Designing an antibody Fv against ribosome-binding factor A

The target is ribosome-binding factor A, a bacterial protein that helps the small ribosomal subunit mature.

Target sequence: MAKIRTGRVGEQIKKELSLLIQTELKDPRIGFITVTGVDVTNDLSQAKVYLSVLGDEEQKTSSLKALDKANGYLRSELGKRIRLRHIPELIFKIDESIAYGSRIEKLLSDIDKDEK

The starting binder is an antibody Fv with a heavy chain and a light chain, each numbered sequentially from its first residue.

Starting sequences: VH: EVQLQESGPSLVKPSQTLSLTCSVTGDSVTSGYWSWIRKFPGNKLEYMGYISYSGSTYYHPSLKSRISITRDTSKNQHYLQLSSVTTEDTATYYCANGFLEYWGEGTLVTVSA VL: DIVLTQSPATLSVTPGDSVSLSCRASQSFEYNLHWYQQKSHESPRLLIKYLSVRASGIPSRFSGSGSGTDFTLSINSVETEDFGMYFCQQMIANSMTFGGGTKLEIK

Predicted starting complex, target first:
Amino acid sequence: MAKIRTGRVGEQIKKELSLLIQTELKDPRIGFITVTGVDVTNDLSQAKVYLSVLGDEEQKTSSLKALDKANGYLRSELGKRIRLRHIPELIFKIDESIAYGSRIEKLLSDIDKDEK
Amino acid sequence: EVQLQESGPSLVKPSQTLSLTCSVTGDSVTSGYWSWIRKFPGNKLEYMGYISYSGSTYYHPSLKSRISITRDTSKNQHYLQLSSVTTEDTATYYCANGFLEYWGEGTLVTVSA
Amino acid sequence: DIVLTQSPATLSVTPGDSVSLSCRASQSFEYNLHWYQQKSHESPRLLIKYLSVRASGIPSRFSGSGSGTDFTLSINSVETEDFGMYFCQQMIANSMTFGGGTKLEIK
């Protein structure tokens, strides 16, 4: 029950946040960023936002730093667009691989305990 | 308004290095991102890569062994070098800003013996 | 890489007609789909960014829509200045790719 609802909330955040990052942030350091996934905690207190960034490690770090500075703004804008009592805290993480391997390992870890 | 202009030779022999210059006005190459794109005969577009405000680069994986994008911040220019060219590298080459909002006029480069 | 397949390859129309150009992706994604116009002897011009946001100076007769893997550029009442090539483009994961283009030509 809660897992299905958090999955829907995660997909909604992914959709709206993808648009917000690309159209509303004016920081020229924001690069070519894709939100690859969003995992929301069961109590809806936190959302882990996974990002893919075109570039090397310096570019990944710089983009993450720019998003972290914009965290409060992004959360406020999500509140205007998503009907939730409480917008989760956003925790930005780099999706460390393109990829298939990293996402499969995460899915398998989630399955091990109680998630699918 | 951002304006971009490509310059360089229009004919390059196989196995040589293709070298192009993009001159930027209306913005600084030390702000944002600066891209190279090419259009092959038959209207196929390929994104080649970028150089960022800090000098960091991204290259398309298929070109990574042959491509270099650099810049000269004092001239407000960025450069494309593509080594070991073949006739398959014949294309119109464009420079653009990072989100491809502003494009140069393009320059046709023919690779021919 | 994500493959973008545009159809039709060529679309012949009379000015005043309304048309839809299709772009289909090999993989589902949300908003990183963009549309460019390239007229004869000109550089590409950004028309639509992020699925449905018109770029600055683009007339309201152009609109973008879609979801999942299916995306559409619509031109309401084609004008003579609209003839040329149209490309979709995506930027997701570690790739940036263009579709093969649709040529819009006068009938």

The site on the target spans a loop from P28 to F32, strand residues including T34 and S52, a loop at L54, and helical surfaces around Q22 and Q59. Every structure here is computed and every binding outcome is inferred from those structures, with nothing measured. Each variant is made from, and compared with, the best design so far, called the template.

1. Would heavy-chain Y50R + S54D be a step backward for this binder? Result: Yes, predicted binding worsens greatly. In CDR-H2, Y50 lies against target F32 and L54 and hydrogen-bonds to the L54 backbone, while S54 hydrogen-bonds to target E58. The variant has no reliable pose, so its contacts are unknown. Plausibly, arginine suits the hydrophobic patch poorly and aspartate repels E58.

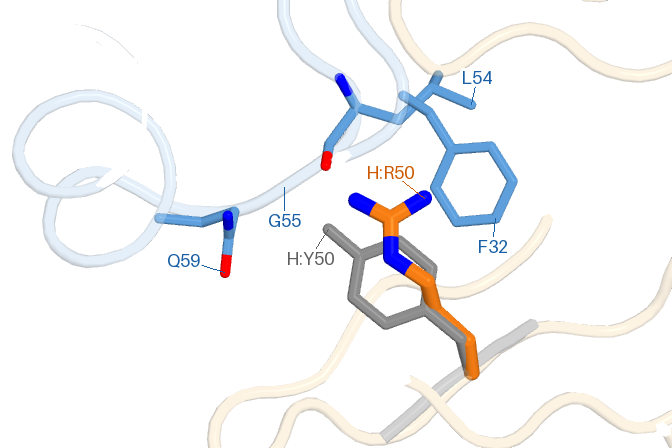
Heavy-chain Y50R, laid onto the template's pose near target F32, L54 and Q59, with the old side chain gray, the new one orange and target residues blue. The close-ups each come from a single predicted structure, whose polar contacts are dashed; the text follows the consensus of the predictions, so the two can differ.

2. How does heavy-chain S31F + light-chain M91H bind compared with the template? Result: It is predicted to bind more weakly. F31 in CDR-H1 rests on target P28, which serine only grazed. H91 in CDR-L3 keeps methionine's contact with target F32 and adds a backbone hydrogen bond to T34. However, heavy-chain Y33 loses target F32 and heavy-chain S54 loses its bond to E58, so local gains may come at a cost elsewhere.

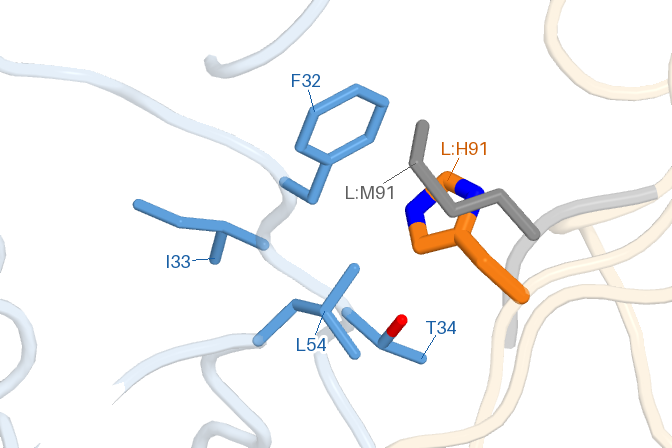
Light-chain M91H with target F32, I33, T34 and L54.

3. Does heavy-chain Y33Q + F99L retain, exceed or fall short of the template's binding? Result: It falls far short in the prediction. Y33 in CDR-H1 covers target I30 through F32 and hydrogen-bonds to Q59 and the R29 backbone. F99 in CDR-H3 sits on target G31 and F32. No dependable pose emerges, perhaps because removing both rings leaves this loop with too little support.

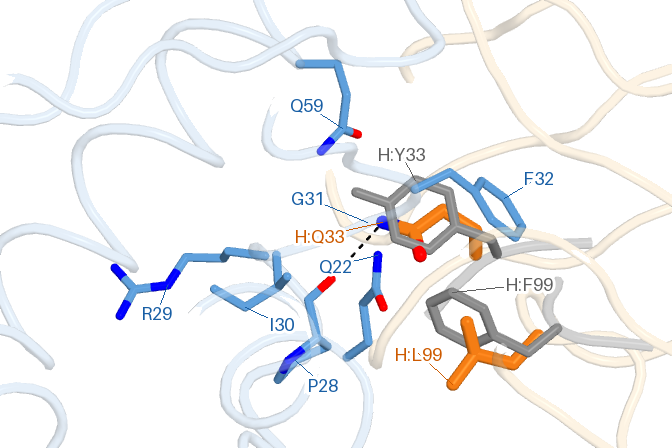
Heavy-chain Y33Q + F99L with target R29 through F32 and Q59.

4. Briefly, what does heavy-chain S31D + S52V do to binding? Result: It severely impairs predicted binding. S31 only brushes target P28, and S52 in CDR-H2 only brushes target Q59. The variant cannot be placed with confidence, and such faint original contacts do not explain why.

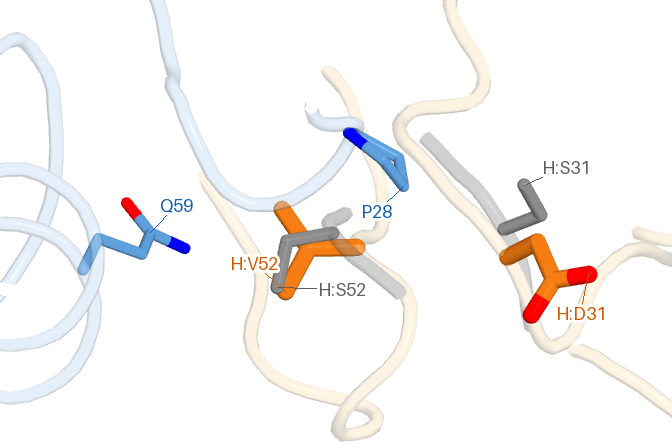
Heavy-chain S31D + S52V with target P28 and Q59.

5. Would heavy-chain S56N + light-chain M91W set the binder back? Result: No, it is a predicted step forward. Where methionine meets only target F32, W91 also reaches Q22 and I33, and heavy-chain Y33 gains packing on target R29. Heavy-chain positions 54 and 56 both lose their bonds to target E58, and light-chain Y50 loses T23. The broad indole may outweigh these losses, though neither edit is tested alone. This variant becomes the template.

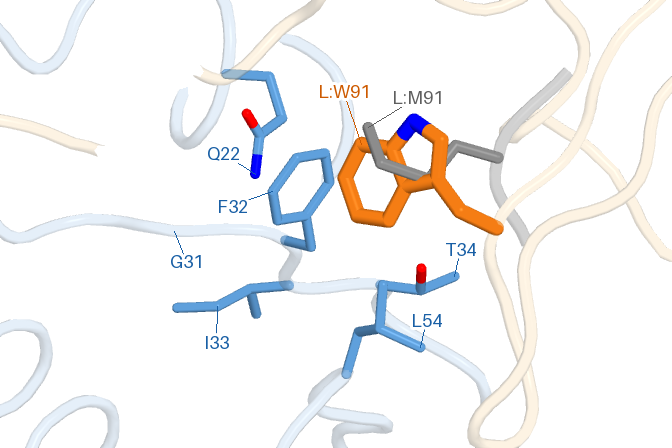
Light-chain M91W with target Q22, F32 and I33.

6. How does heavy-chain Y33F + light-chain S95R compare with the template? Result: Its modelled binding is weaker. F33 still packs on target G31 and Q59 and picks up F32, but it loses R29, I30 and tyrosine's hydrogen bonds. R95 in CDR-L3 skims target L54, just as serine does. The missing hydroxyl is the likelier cause, and a new bond from heavy-chain N56 to target E58 does not compensate.

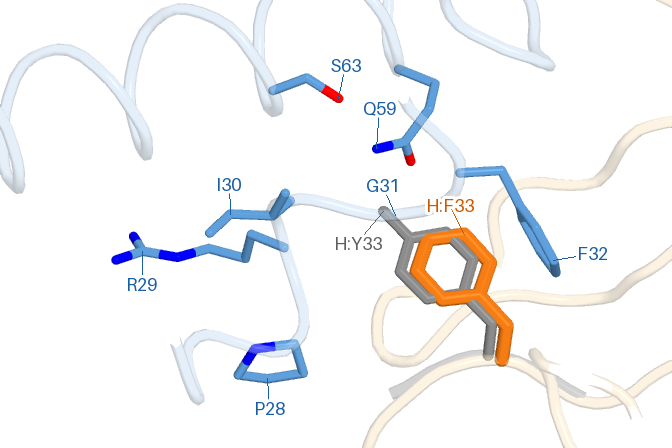
Heavy-chain Y33F with target R29 through F32 and Q59.

7. Does heavy-chain S54N + light-chain Y50H match, exceed or fall short of the template? Result: It roughly matches it in predicted binding. N54 comes lightly against target Q59 and S62, where serine has no steady partner. H50 in CDR-L2 keeps tyrosine's packing on target Q22 but drops the hydrogen bond. Heavy-chain S52 gains a bond to target Q59 while heavy-chain Y33 loses I30, so the changes seem to cancel. The template stays.

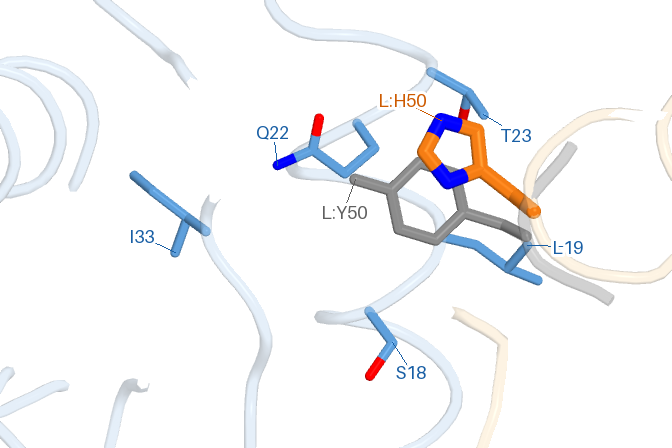
Light-chain Y50H with target S18, L19, Q22 and T23.

8. In brief, how does light-chain N32F + S95D affect binding? Result: It impairs computed binding badly. N32 in CDR-L1 packs against and hydrogen-bonds to target T34, while S95 is at the fringe of target L54. No trustworthy pose is found. Phenylalanine cannot make that side-chain bond and may crowd the strand, and aspartate brings charge near a leucine, so either could be responsible.

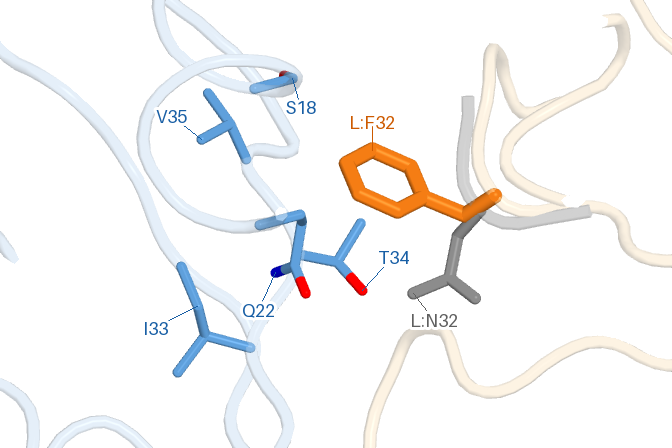
Light-chain N32F with target Q22, I33 and T34.

9. Would heavy-chain Y50S + S52A + F99L be a step backward? Result: Yes, a large one in the prediction. Y50 and F99 both press on target F32, and Y50 also holds L54, whereas S52 hardly reaches Q59. The variant finds no convincing pose. Shrinking both aromatic side chains probably leaves target F32 poorly covered, though the edits cannot be separated.

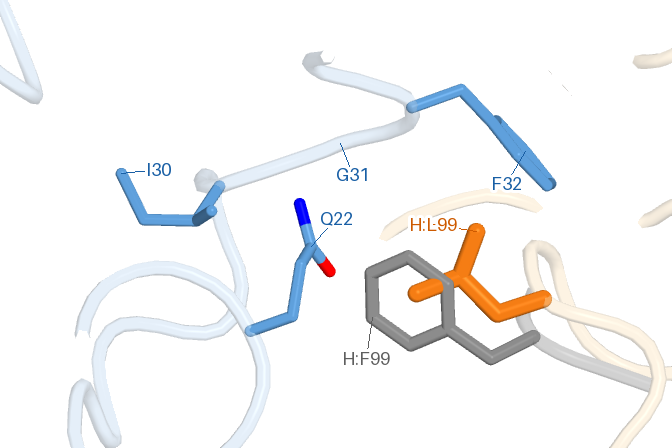
Heavy-chain F99L, laid onto the template's pose near target G31 and F32.

10. How does heavy-chain N56Y + light-chain E30A + W91F bind beside the template? Result: Far more weakly, by prediction. N56 only grazes target E58 and Q59, E30 in CDR-L1 leans on target K14, and W91 spans target Q22, F32 and I33. The new pose is too uncertain to read. A smaller ring at 91, a lost charge near lysine or extra bulk at 56 could each contribute.

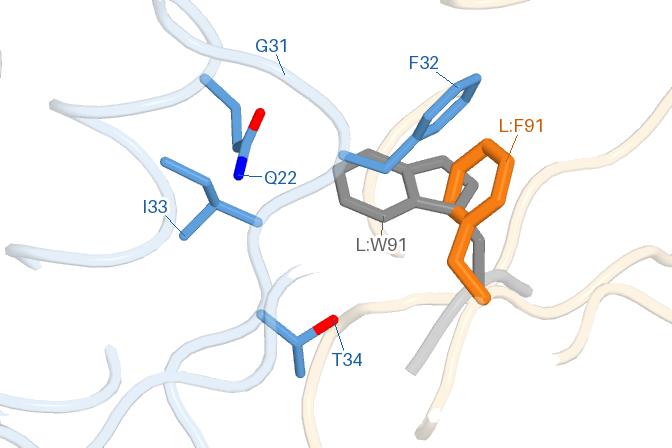
Light-chain W91F with target Q22, F32 and I33.

11. Does heavy-chain S54N + F99R retain, exceed or fall short of the template's binding? Result: It is predicted to exceed it. R99 keeps phenylalanine's packing on target G31 and F32 and adds hydrogen bonds to the Q22 side chain and the backbone of Q22, I30 and G31. Arginine suits such a spot, with a stem that packs and a tip that donates to carbonyls. N54 makes only light contact, and heavy-chain N56 gains a bond to target Q59. Since S54N also appears in the neutral variant 7, R99 is the likelier contributor. Both edits enter the template.

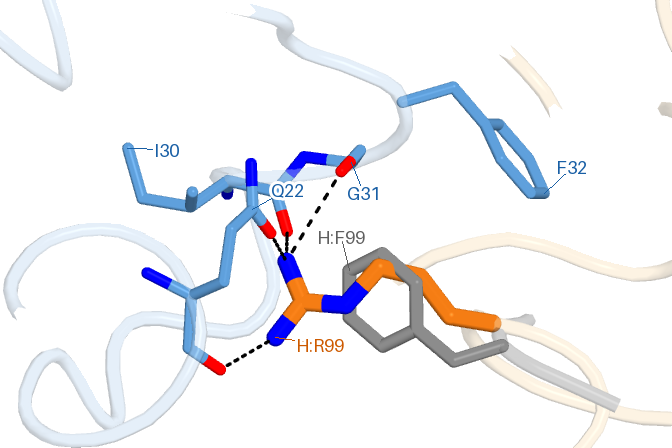
Heavy-chain F99R with target Q22, I30, G31 and F32.

12. Briefly, what does heavy-chain Y50Q + R99H do to binding? Result: It sharply reduces expected binding, leaving no reliable pose. Glutamine removes the ring that meets target F32 and L54. Histidine is probably too short to reproduce arginine's bonds to target Q22, I30 and G31. Either loss might suffice.

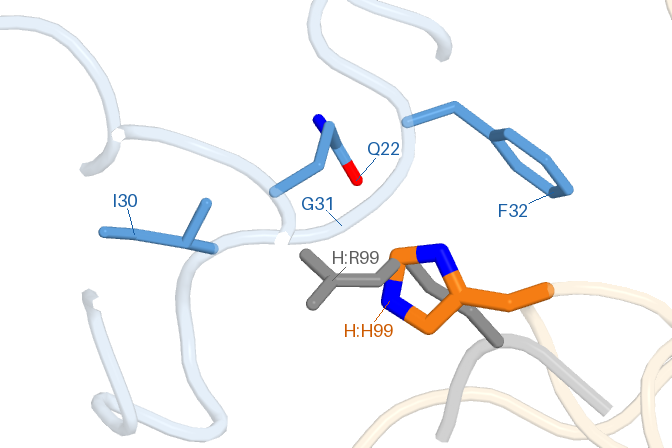
Heavy-chain R99H with target Q22, I30, G31 and F32.

13. Would heavy-chain Y53D + light-chain M96D set the binder back? Result: Yes, modelled binding worsens greatly. D53 in CDR-H2 still contacts target R29 but loses tyrosine's bond to S62. D96 in CDR-L3 scarcely reaches target F32 and L54, where methionine packs. Heavy-chain R99 also loses part of its hold on target Q22, I30 and G31. A carboxylate beside that hydrophobic patch is probably costly, whatever attraction R29 offers D53.

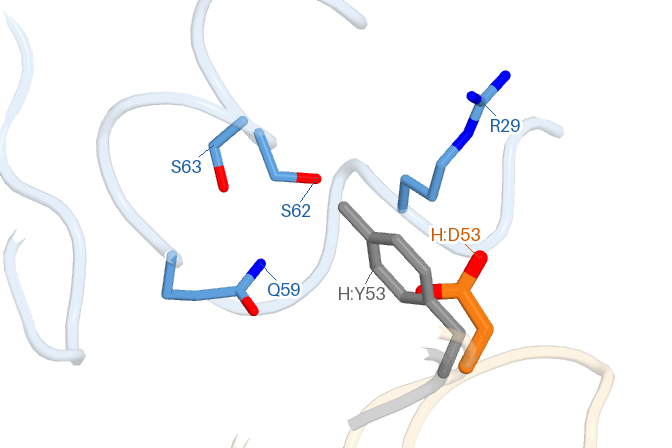
Heavy-chain Y53D with target R29, Q59 and S62.

14. How does heavy-chain Y53L + light-chain V53T compare with the template? Result: It is expected to bind more weakly. Heavy-chain L53 packs on target P28 as well as R29 but cannot bond to S62. Light-chain T53 in CDR-L2 loses valine's contact with target T23. Heavy-chain Y33 also lets go of target R29, and heavy-chain R99 loses its bond to the Q22 side chain, suggesting that edge edits can loosen the centre.

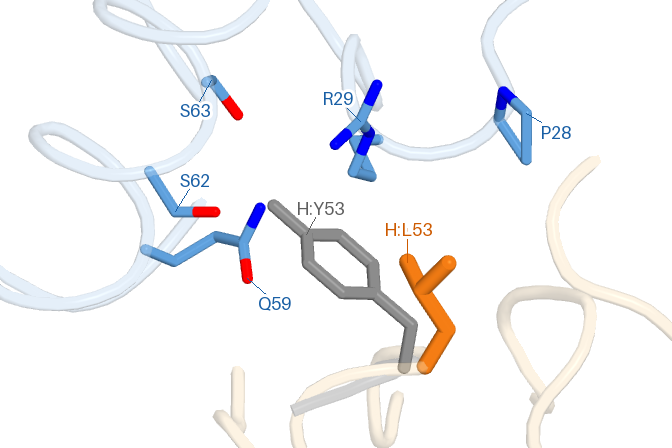
Heavy-chain Y53L with target P28, R29 and S62.

15. Does heavy-chain R99F + light-chain W91F match, exceed or fall short of the template? Result: It falls far short in computed binding. F99 still lies on target G31 and F32, but arginine's hydrogen bonds are gone. F91 keeps target F32 while losing Q22 and I33. Light-chain Y50 regains target T23, to little avail. Covering F32 is apparently not enough without the reach to its neighbours.

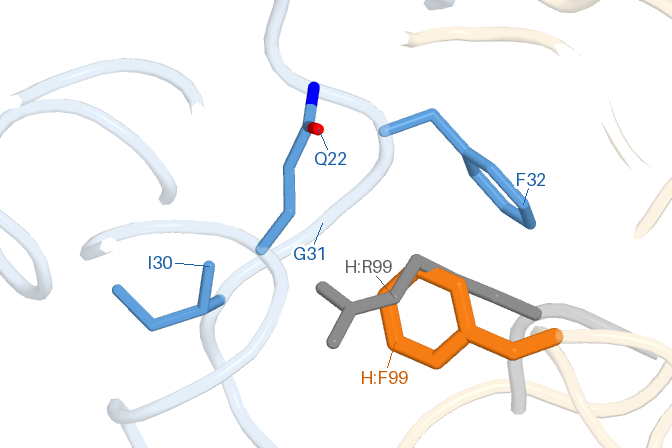
Heavy-chain R99F with target Q22, I30, G31 and F32.

16. In brief, how does light-chain N32D + Y50H + I92Y affect binding? Result: It improves predicted binding. D32 gives up asparagine's bond to target T34. H50 extends tyrosine's packing on target S18 and Q22 to L19 and T23, trading a bond to Q22 for one to the L19 backbone. Y92 in CDR-L3 extends isoleucine's contact from target T34 to T36. Heavy-chain R99 swaps bonds to target Q22 and I30 for the I21 backbone, and heavy-chain L100 gains target F32. Broader packing may explain the gain, but Y50H brings no net benefit in variant 7, so context probably matters. All three edits enter the template.

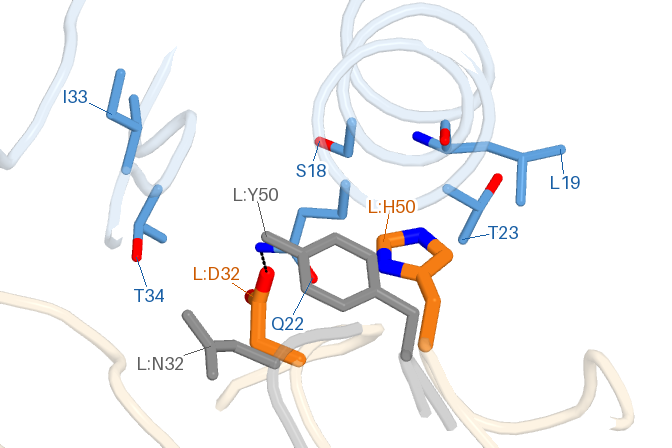
Light-chain N32D + Y50H with target S18, L19, Q22, T23 and T34.

17. Would heavy-chain G32K + light-chain A93G be a step backward? Result: Yes, predicted binding drops steeply. K32 in CDR-H1 only brushes target P28, as glycine does. G93 in CDR-L3 makes backbone bonds to target T34 and S52 but loses alanine's packing on I98. Heavy-chain Y33, S52 and N54 lose their links to target I30, Q59 and S62, respectively. Adding or removing a glycine may alter loop shape, though the contacts do not fully explain so large a drop.

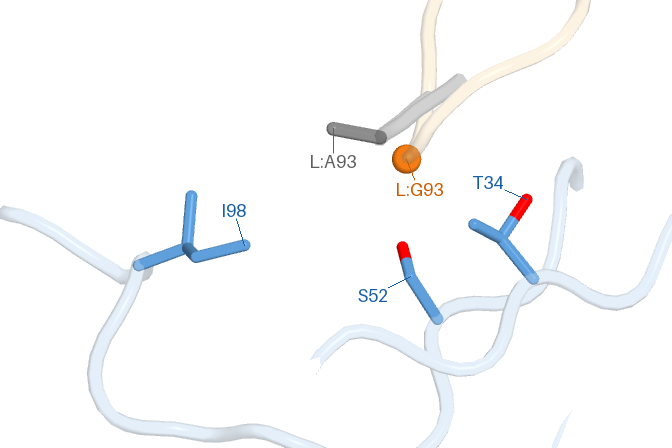
Light-chain A93G with target T34, S52 and I98.

The best design overall is variant 16, which carries heavy-chain S54N + S56N + F99R and light-chain N32D + Y50H + M91W + I92Y. It is predicted to bind far better than the start, with a confidently modelled interface.

Final sequences: VH: EVQLQESGPSLVKPSQTLSLTCSVTGDSVTSGYWSWIRKFPGNKLEYMGYISYNGNTYYHPSLKSRISITRDTSKNQHYLQLSSVTTEDTATYYCANGRLEYWGEGTLVTVSA VL: DIVLTQSPATLSVTPGDSVSLSCRASQSFEYDLHWYQQKSHESPRLLIKHLSVRASGIPSRFSGSGSGTDFTLSINSVETEDFGMYFCQQWYANSMTFGGGTKLEIK

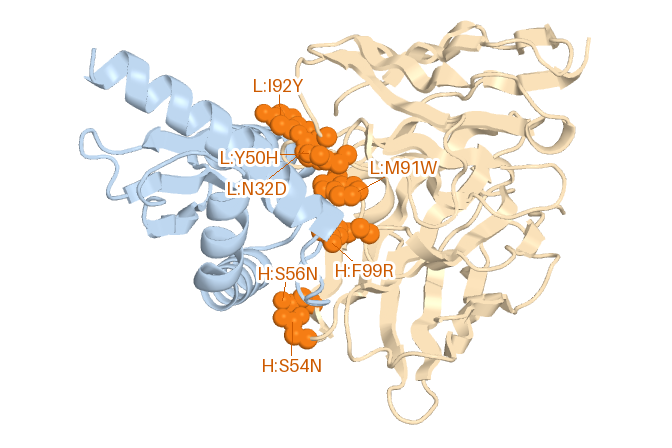
The final complex, with the target pale blue, the binder pale orange and side chains that differ from the start as orange spheres.

What does this target want from a binder? The predictions favor a largely hydrophobic enclosure for target F32, built from heavy-chain Y47, Y50 and L100 and light-chain W91 and M96, with heavy-chain Y58 helping to cover target L54. They also favor side chains that both pack and hydrogen-bond: tyrosine at heavy-chain 33 for the target's R29 loop and Q59, and arginine at heavy-chain 99 for the nearby exposed backbone.

Around this centre, the models favor tyrosine at heavy-chain 53 against target R29 and small polar residues at heavy-chain 52, 54 and 56 facing Q59 and S62. Light-chain H50 against the target's Q22 helix and Y92 over its T34 strand do well together with D32.

The predictions argue against losing the ring at heavy-chain 50, the hydroxyl at heavy-chain 33 or the broad indole at light-chain 91, and against putting an acid beside target F32 and L54. Because every variant combines edits, these preferences remain inferences, and a new contact is worth judging by what the rest of the interface gives up for it.